# Antibody contacts with a pentapeptide repeat protein

The target is a pentapeptide repeat-containing protein from Gammaproteobacteria, and the sequence used may be a single domain of it. Its binding site consists mostly of loops and includes the N-terminus. The binder is an antibody Fv. All structures and outcomes here are computed predictions, so experiments might show different effects on binding.

Target sequence: MSLRFPDDPLYQLIRDEKIKEFNQQRESVDSIDFHECDFRGLDLRGLNADGINFDGCYFRATDLRGIDFSKASLDGASLASAQISGCFFPKNINALEVYVSVEKGIRMRGR

Starting design: VH: EVQLVQSGAEVKKPGASVKVSCKASGYTSKYSLVYWVRQAPGQGLEWIGEITPKRGIQNFNEKFKSRATLTVDTSTSTAYLELSSLRSEDTAVYYCARYNPDTYWGQGTLVTVSS VL: DIQMTQSPSSLSASVGDRVTITCKASQNTDGDVAWFQQKPGKAPKGLIYSISRLESGVPSRFSGSGSGTDFTLTISSLQPEDFATYYCQQDDGMTMTFGQGTKVEIK

Structure prediction before any mutation:
Amino acid sequence: MSLRFPDDPLYQLIRDEKIKEFNQQRESVDSIDFHECDFRGLDLRGLNADGINFDGCYFRATDLRGIDFSKASLDGASLASAQISGCFFPKNINALEVYVSVEKGIRMRGR
Amino acid sequence: EVQLVQSGAEVKKPGASVKVSCKASGYTSKYSLVYWVRQAPGQGLEWIGEITPKRGIQNFNEKFKSRATLTVDTSTSTAYLELSSLRSEDTAVYYCARYNPDTYWGQGTLVTVSS
Amino acid sequence: DIQMTQSPSSLSASVGDRVTITCKASQNTDGDVAWFQQKPGKAPKGLIYSISRLESGVPSRFSGSGSGTDFTLTISSLQPEDFATYYCQQDDGMTMTFGQGTKVEIK
């Protein structure tokens, strides 16, 4: 799967780990599509994930602690070695899918 | 511009350990992964493992997991690879690299393991 | 573990030739594939990331393509400075694996 690095200014704010600024600037945008984007190794703590499409995203070694993904999508995303303490995940992704993805890097299946 | 400067060549006996340093200069907060790769003489590239500088999250090639240790000193922007229980097969040039999404490579460190 | 097999292991070509190097993964992981150039005595240099995207400053004569298990690096018009060894690399989510390399010699 080819990972995306879009020119989108919102995506670039996350690449720069400017999470507070991202949260502010996303307020003026109705939908955010980051499907198949690369987030590996980034510190995303504090991210407002509401309504974001993270399908197929690569979160290898990413710090995701405390992020509420319950209103996002994560179908096909990989959490290899990510820090996920305190996350909420979308209800269509089984908790075992999350666990195995962190431990083995397998892409999560949503139902 | 990011520059990666590695420590100098090392000669070691079998059974010893080696510690290779990789100091970053320039703007490094955007580069969240440090890779370590080696290349034996006349051979291809082999991934050893990776570490995140900010959080210390490590992943290893299983071949090296029991003998390799990756660390980062954030106050000096220096990453370290320590490889223990050296064998003659560990003779190689050892590289550090950083990714985001352009890659930046250190100049390499030759480690020679001989009796 | 994923094995990456490059072909050919070496080739000779003239300036201006189109050069194609292939890399085959042992399994489809939907992971990231990158390409690197290495000249004798030098560190590797990144060329292509995410299968087909050029790194900054890489000439447009380089291109990458592929899907599934089959990936290709193409040099559309070989230049004298392109004499080097080329490596593919796959990130399968847990490990990174390099191909064995392809040496490109200029006639």

Numbering is sequential along each chain and follows no antibody scheme. The prefixes H: and L: mark the binder's heavy and light chains, and unprefixed residues belong to the target. Each variant is built from and compared with the working design, the best obtained up to that point.

In the starting model, the light chain meets the target's N-terminal residues and places aspartates against Arg40 and Arg60. On the heavy chain, H:Glu50 also pairs with Arg60, H:Lys54 pairs with Glu17 and Asp43, and CDR-H3 lies against Phe5.

## The light-chain loops and their heavy-chain neighbours

The change H:R55W + L:S50D is made to the binder, and the predicted outcome is a large decline in binding. In the starting design, H:Arg55 forms a salt bridge with Asp63 while lying near the like charges of Arg45 and Arg65. L:Ser50, in CDR-L2, hydrogen-bonds to Ser2 and the Leu3 backbone. The variant cannot be placed reliably on the target, so the cause is open: the bulky tryptophan, the new carboxylate or both could be responsible.

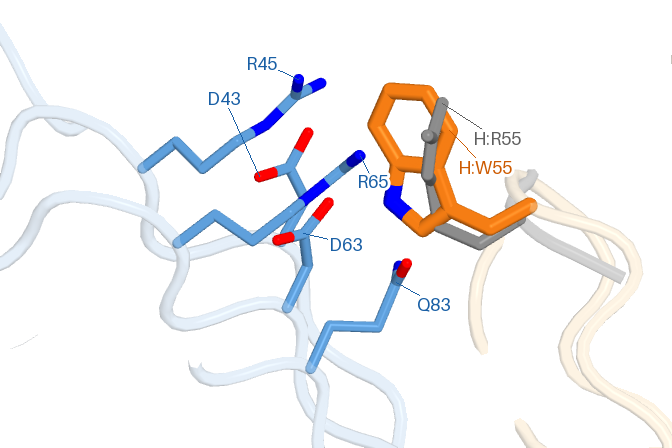
H:R55W is shown with Asp43, Arg45, Asp63 and Arg65, with the old side chain in gray, the new one in orange and target residues in blue. Only one of the repeated predictions is pictured each time, with dashes for its possible hydrogen bonds; a bond that most other predictions lack is treated as absent in the text.

The H:K30T + H:Y99S + L:G93Y variant, set against the working design, is predicted to be a roughly equivalent binder. H:Lys30 only grazes Asp16, and threonine makes no lasting contact. Serine at H:99 gives up the tyrosine's packing on Phe5 and Arg40 and its hydrogen bond to Asp38. In CDR-L3, L:Tyr93 keeps the glycine's backbone hydrogen bond to Arg60 and adds packing on Gly105 and Ile106. Gain and loss may cancel, and the starting design stays in place.

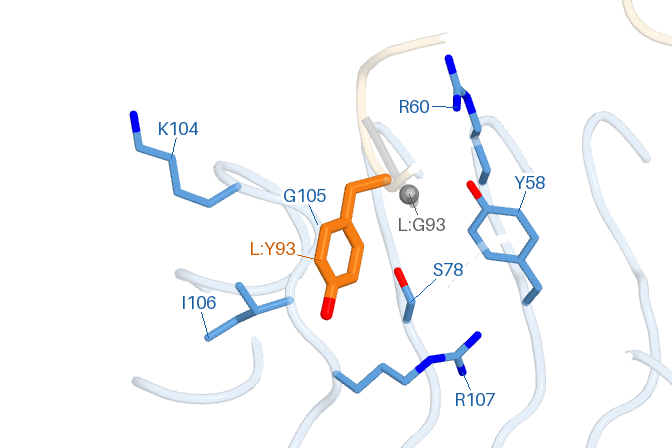
L:G93Y is shown with Arg60, Gly105, Ile106 and Arg107.

Built from the same design, L:D32L + L:S50H is by far the weaker binder in the prediction. Leucine cannot form the salt bridge that L:Asp32, in CDR-L1, makes with Arg40. Histidine puts a ring where the small L:Ser50 fits against the N-terminus. No dependable complex emerges to separate the two effects.

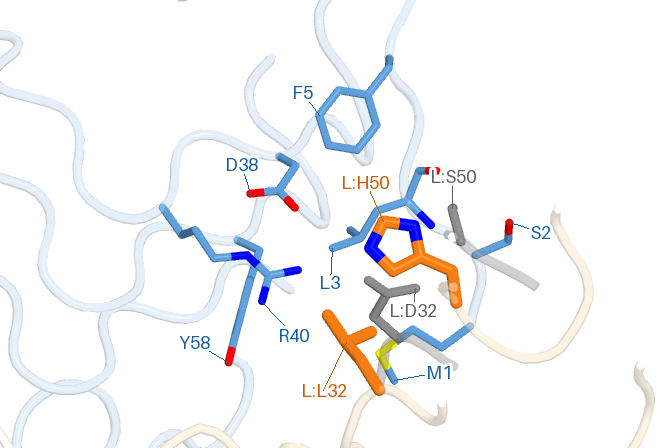
L:D32L and L:S50H are shown with Ser2, Leu3, Arg40 and Tyr58.

Modelled next is L:D92E + L:G93Y, which appears to enhance binding. L:Asp92 has no persistent partner, whereas glutamate, one methylene longer, reaches Arg107 and forms a salt bridge. L:Tyr93 again packs on Gly105 and Ile106 while retaining the backbone bond to Arg60. Nearby, L:Asp91 gains a backbone hydrogen bond to Tyr58, and L:Met94 gains contact with Ser81. Both changes plausibly help by extending CDR-L3 over the target's C-terminal loop, and both enter the working design.

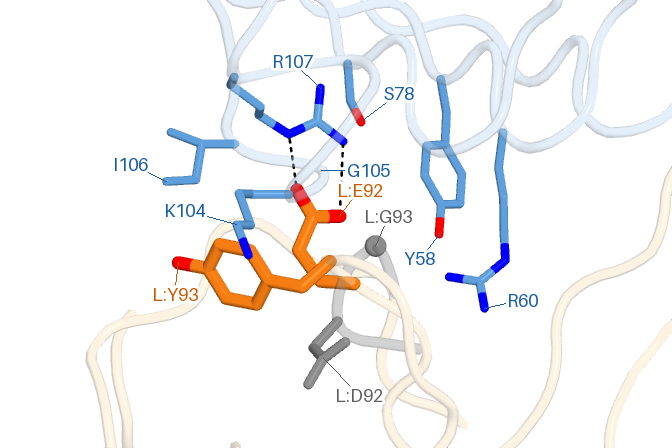
L:D92E and L:G93Y are shown with Arg60, Gly105, Ile106 and Arg107.

## The Gly41 region and the N-terminus

H:T52A + L:R53S + L:M96L improves predicted binding. Alanine at H:52, in CDR-H2, rests on Gly41 as threonine did. Serine at L:53 drops the arginine's faint contacts with Leu3, Arg4 and Phe5, and position L:96 remains at the fringe of Arg60. Elsewhere, H:Glu50 gains packing on Arg60 and L:Ser50 on Ser2, while H:Tyr99 loses its hydrogen bond to Asp38. Removing a positive charge near Arg4 may help, but the contacts offer no clear explanation. All three changes are carried forward.

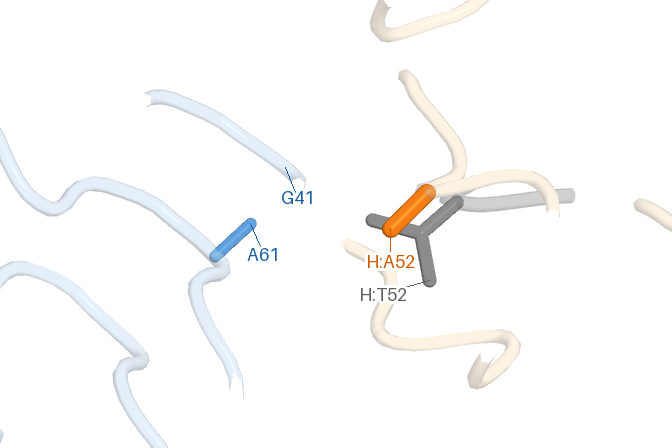
H:T52A is shown with Gly41 and Ala61.

With H:A52E + L:S50D, binding drops sharply, per the model. H:Glu52 still touches Gly41 but finds no partner for its charge. L:Asp50 keeps a hydrogen bond to the Leu3 backbone and packs on Ser2 and Leu3, but loses the backbone bond to Ser2. H:Arg55 also loses packing on Arg45, and H:Ile57 on Asp63. The cost may lie in stripping water from carboxylates that form no salt bridge, at either position or both.

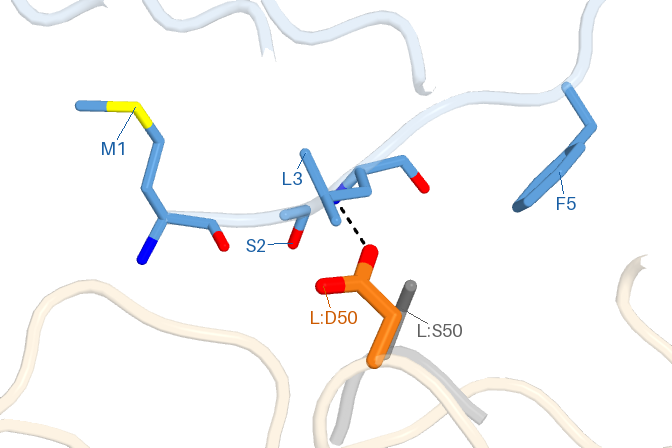
L:S50D is shown with Met1, Ser2, Leu3 and Phe5.

The change H:L33Q + H:K54N brings a predicted decline in binding. H:Leu33, in CDR-H1, packs on Arg40 and Gly41, and the more polar glutamine retains only Gly41. H:Lys54 forms salt bridges with Glu17 and Asp43, which the shorter, neutral asparagine scarcely reaches. Either loss could account for the result, and the variant is set aside.

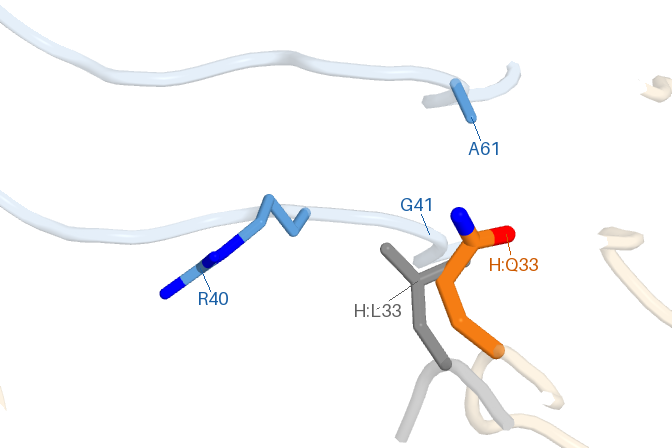
H:L33Q is shown with Arg40, Gly41 and Ala61.

## The surfaces around Arg40, Arg60 and Asp63

Set against the working design, H:I57Y + L:T95D is predicted to bind about equally well. H:Ile57 covers Ala61, Thr62, Asp63 and Gln83, whereas tyrosine lies on Ala61 and Ser81. H:Arg55 gains hydrogen bonds involving Gly41, Ala61 and Gln83, but H:Leu33, H:Glu50 and H:Ala52 each lose packing. L:Asp95, like the threonine, only brushes Arg60, so the added charge yields no salt bridge. The interface seems to trade some contacts for others, and neither change is kept.

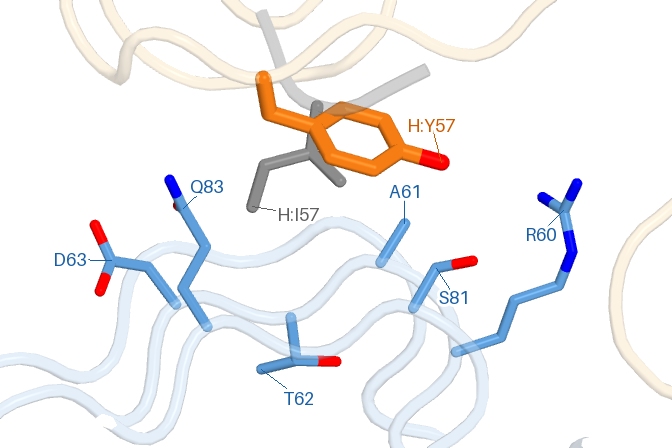
H:I57Y is shown with Ala61, Thr62, Asp63, Ser81 and Gln83.

The H:Q58K + L:M94G variant is a weaker predicted binder than the working design. Position H:58 has no stable contact with either side chain. Glycine at L:94 keeps the backbone hydrogen bond to Arg60 but abandons the methionine's packing on Ala80, Ser81, Glu103 and Lys104. The neighbouring L:Tyr93 also loses its backbone bond to Arg60. The glycine is the likelier cause, since it leaves that surface uncovered and may loosen the loop.

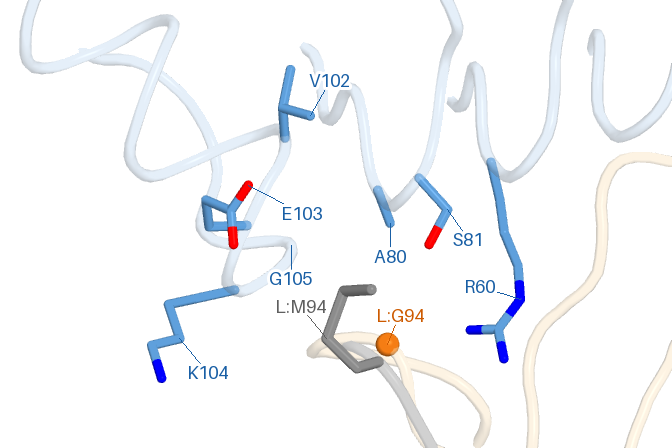
L:M94G is shown with Arg60, Ala80, Ser81, Glu103 and Lys104.

Here the model examines H:L33R + L:S50T, which appears to impair binding severely. Arginine at H:33 would put a positive charge where leucine packs on Arg40. Threonine keeps a hydroxyl at L:50 but adds a methyl branch beside Ser2 and Leu3. Repulsion and crowding are both plausible, although the variant gives no trustworthy bound structure in which to check them.

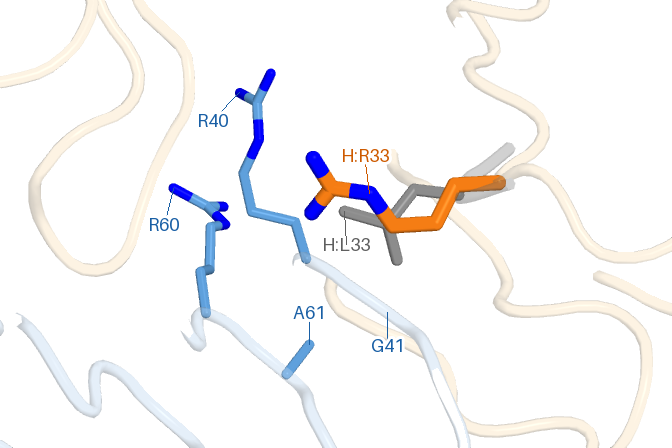
H:L33R is shown with Arg40, Gly41, Arg60 and Ala61.

H:R55S + L:D30N improves binding in the prediction. Serine at H:55 gives up the salt bridge with Asp63 and the packing on Asp43 and Arg45, keeping only a simple contact with Asp63. It also removes a positive charge from beside Arg45 and Arg65. Position L:30 stays in marginal contact with Met1 and Arg107. The likeliest reading is that the repulsion cost more than the salt bridge supplied, though H:R55S is not tested alone. Both changes join the working design.

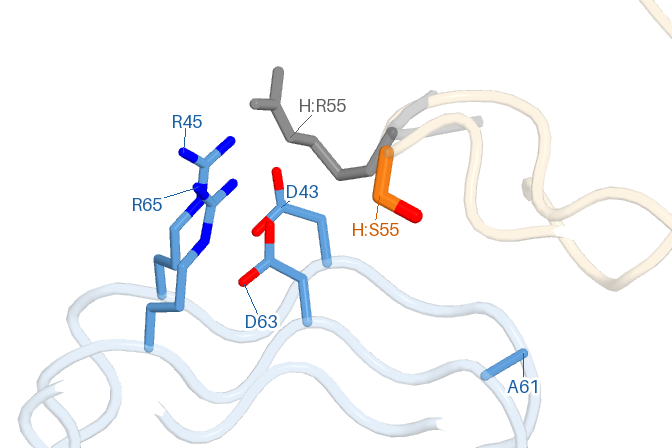
H:R55S is shown with Asp43, Arg45, Asp63 and Arg65.

## CDR-H1 and the opposing light-chain loops

With H:K30T + H:Y31V + L:M94V, modelled binding holds about steady. Threonine at H:30 loses the lysine's contact with Asp16, while valine at H:31 keeps the tyrosine's contact with Glu17 and adds Leu42. L:Val94 covers less surface than methionine, but it retains Ala80, Lys104 and the backbone bond to Arg60, and adds a backbone-to-backbone hydrogen bond with Lys104. A compact hydrophobic side chain therefore seems adequate there. L:Ser53 gains a hydrogen bond to Ser2 as L:Ser50 loses one, and L:Asp32 gains packing on Tyr58. The working design is unchanged.

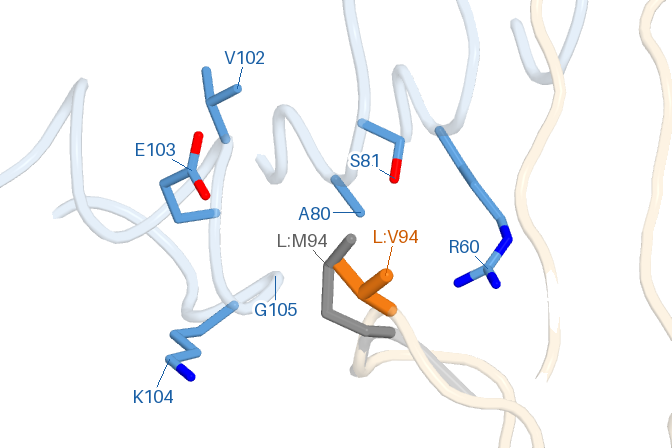
L:M94V is shown with Arg60, Ala80, Ser81 and Lys104.

The change H:Y31V + L:D32F produces essentially no difference in predicted binding. This time H:Val31 makes no lasting contact. L:Phe32 gives up the salt bridge with Arg40, keeps Leu3 and packs on Tyr58, while L:Glu92 loses packing on Arg107. Aromatic contact may compensate for the lost charge pair, which suggests that this salt bridge is replaceable. Neither change is adopted.

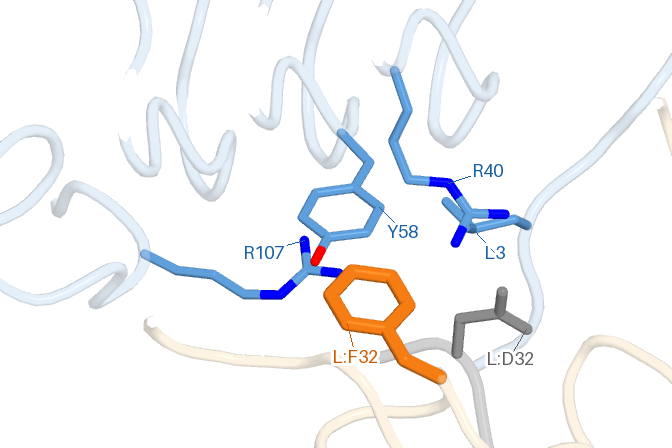
L:D32F is shown with Leu3, Arg40 and Tyr58.

Compared with the working design, H:L33V + H:E50P + L:Y93L is predicted to be a much weaker binder. Valine shortens the side chain facing Arg40 and Gly41, and leucine replaces the ring that rests on Ile106. Proline removes the H:Glu50 salt bridge with Arg60 and could distort the strand leading into CDR-H2. It is the most drastic change chemically, but with no reliable binding geometry the cause remains uncertain.

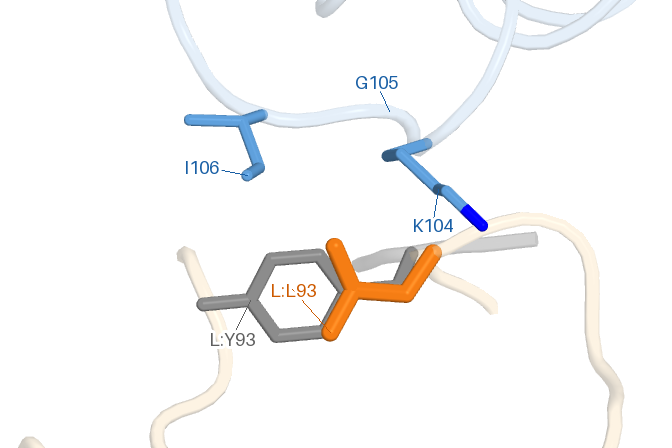
L:Y93L is shown with Lys104, Gly105 and Ile106.

The H:Y31V + L:G31S variant is predicted to be neither stronger nor weaker than the working design. H:Val31 packs on Glu17 and Leu42, where tyrosine packs only on Glu17. L:Ser31 extends the glycine's glancing contact with Met1 to Ser2, Leu3 and Arg107, without engaging any of them firmly. Both positions appear to be tolerant edges of the interface, and the working design stands.

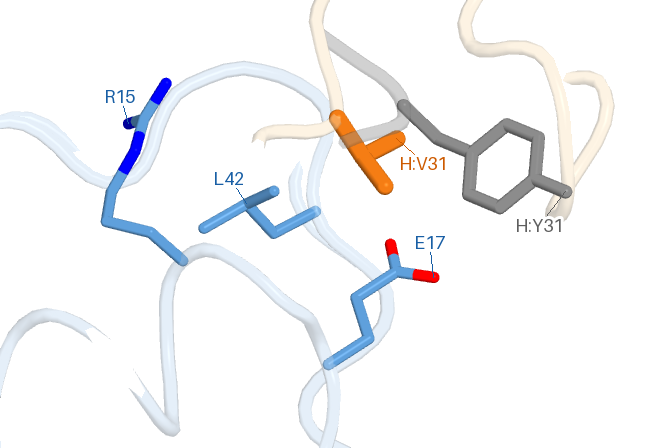
H:Y31V is shown with Arg15, Glu17 and Leu42.

## The complete interface

The best design carries H:T52A + H:R55S + L:D30N + L:R53S + L:D92E + L:G93Y + L:M96L. It is predicted to bind far better than the starting design, and its interface is modelled with confidence.

Final design: VH: EVQLVQSGAEVKKPGASVKVSCKASGYTSKYSLVYWVRQAPGQGLEWIGEIAPKSGIQNFNEKFKSRATLTVDTSTSTAYLELSSLRSEDTAVYYCARYNPDTYWGQGTLVTVSS VL: DIQMTQSPSSLSASVGDRVTITCKASQNTNGDVAWFQQKPGKAPKGLIYSISSLESGVPSRFSGSGSGTDFTLTISSLQPEDFATYYCQQDEYMTLTFGQGTKVEIK

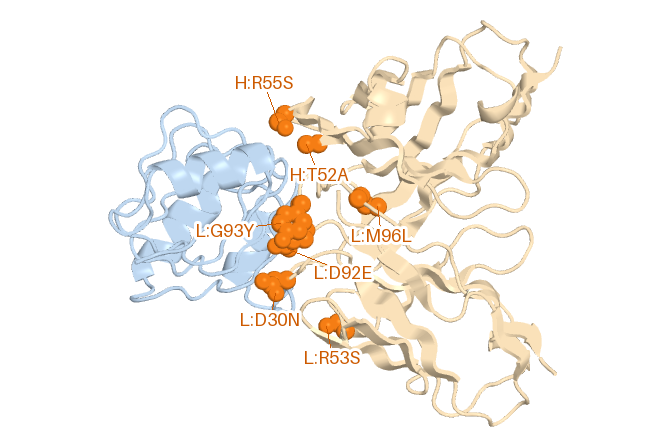
The final complex is shown with the target in pale blue, the binder in pale orange and the side chains that differ from the start as orange spheres.

The predictions favor a binder that meets the target's arginines with acidic side chains: H:Glu50 at Arg60, L:Asp91 and L:Asp32 at Arg40, and the long L:Glu92 at Arg107. Phenylalanine appears to be an acceptable alternative at L:32. The acidic pair Glu17 and Asp43 suits a long positive side chain such as H:Lys54, whereas the mixed charges around Asp63 suit a small neutral residue at H:55.

For packing, the models favor leucine at H:33 against Arg40 and Gly41, tyrosine at L:93 on Ile106, and methionine or valine at L:94, with the CDR-L3 backbone hydrogen-bonded to Arg60. H:Tyr99, H:Pro101 and L:Tyr49 cover Phe5. Serine is the safest choice at L:50, since every variant replacing it fares far worse, although each also carries another change.

Because no change is tested alone, these preferences remain inferences. They argue against positive charges beside the target's arginines, unpaired carboxylates near Gly41 or the N-terminus, a bulky ring at H:55, glycine at L:94 and proline at H:50.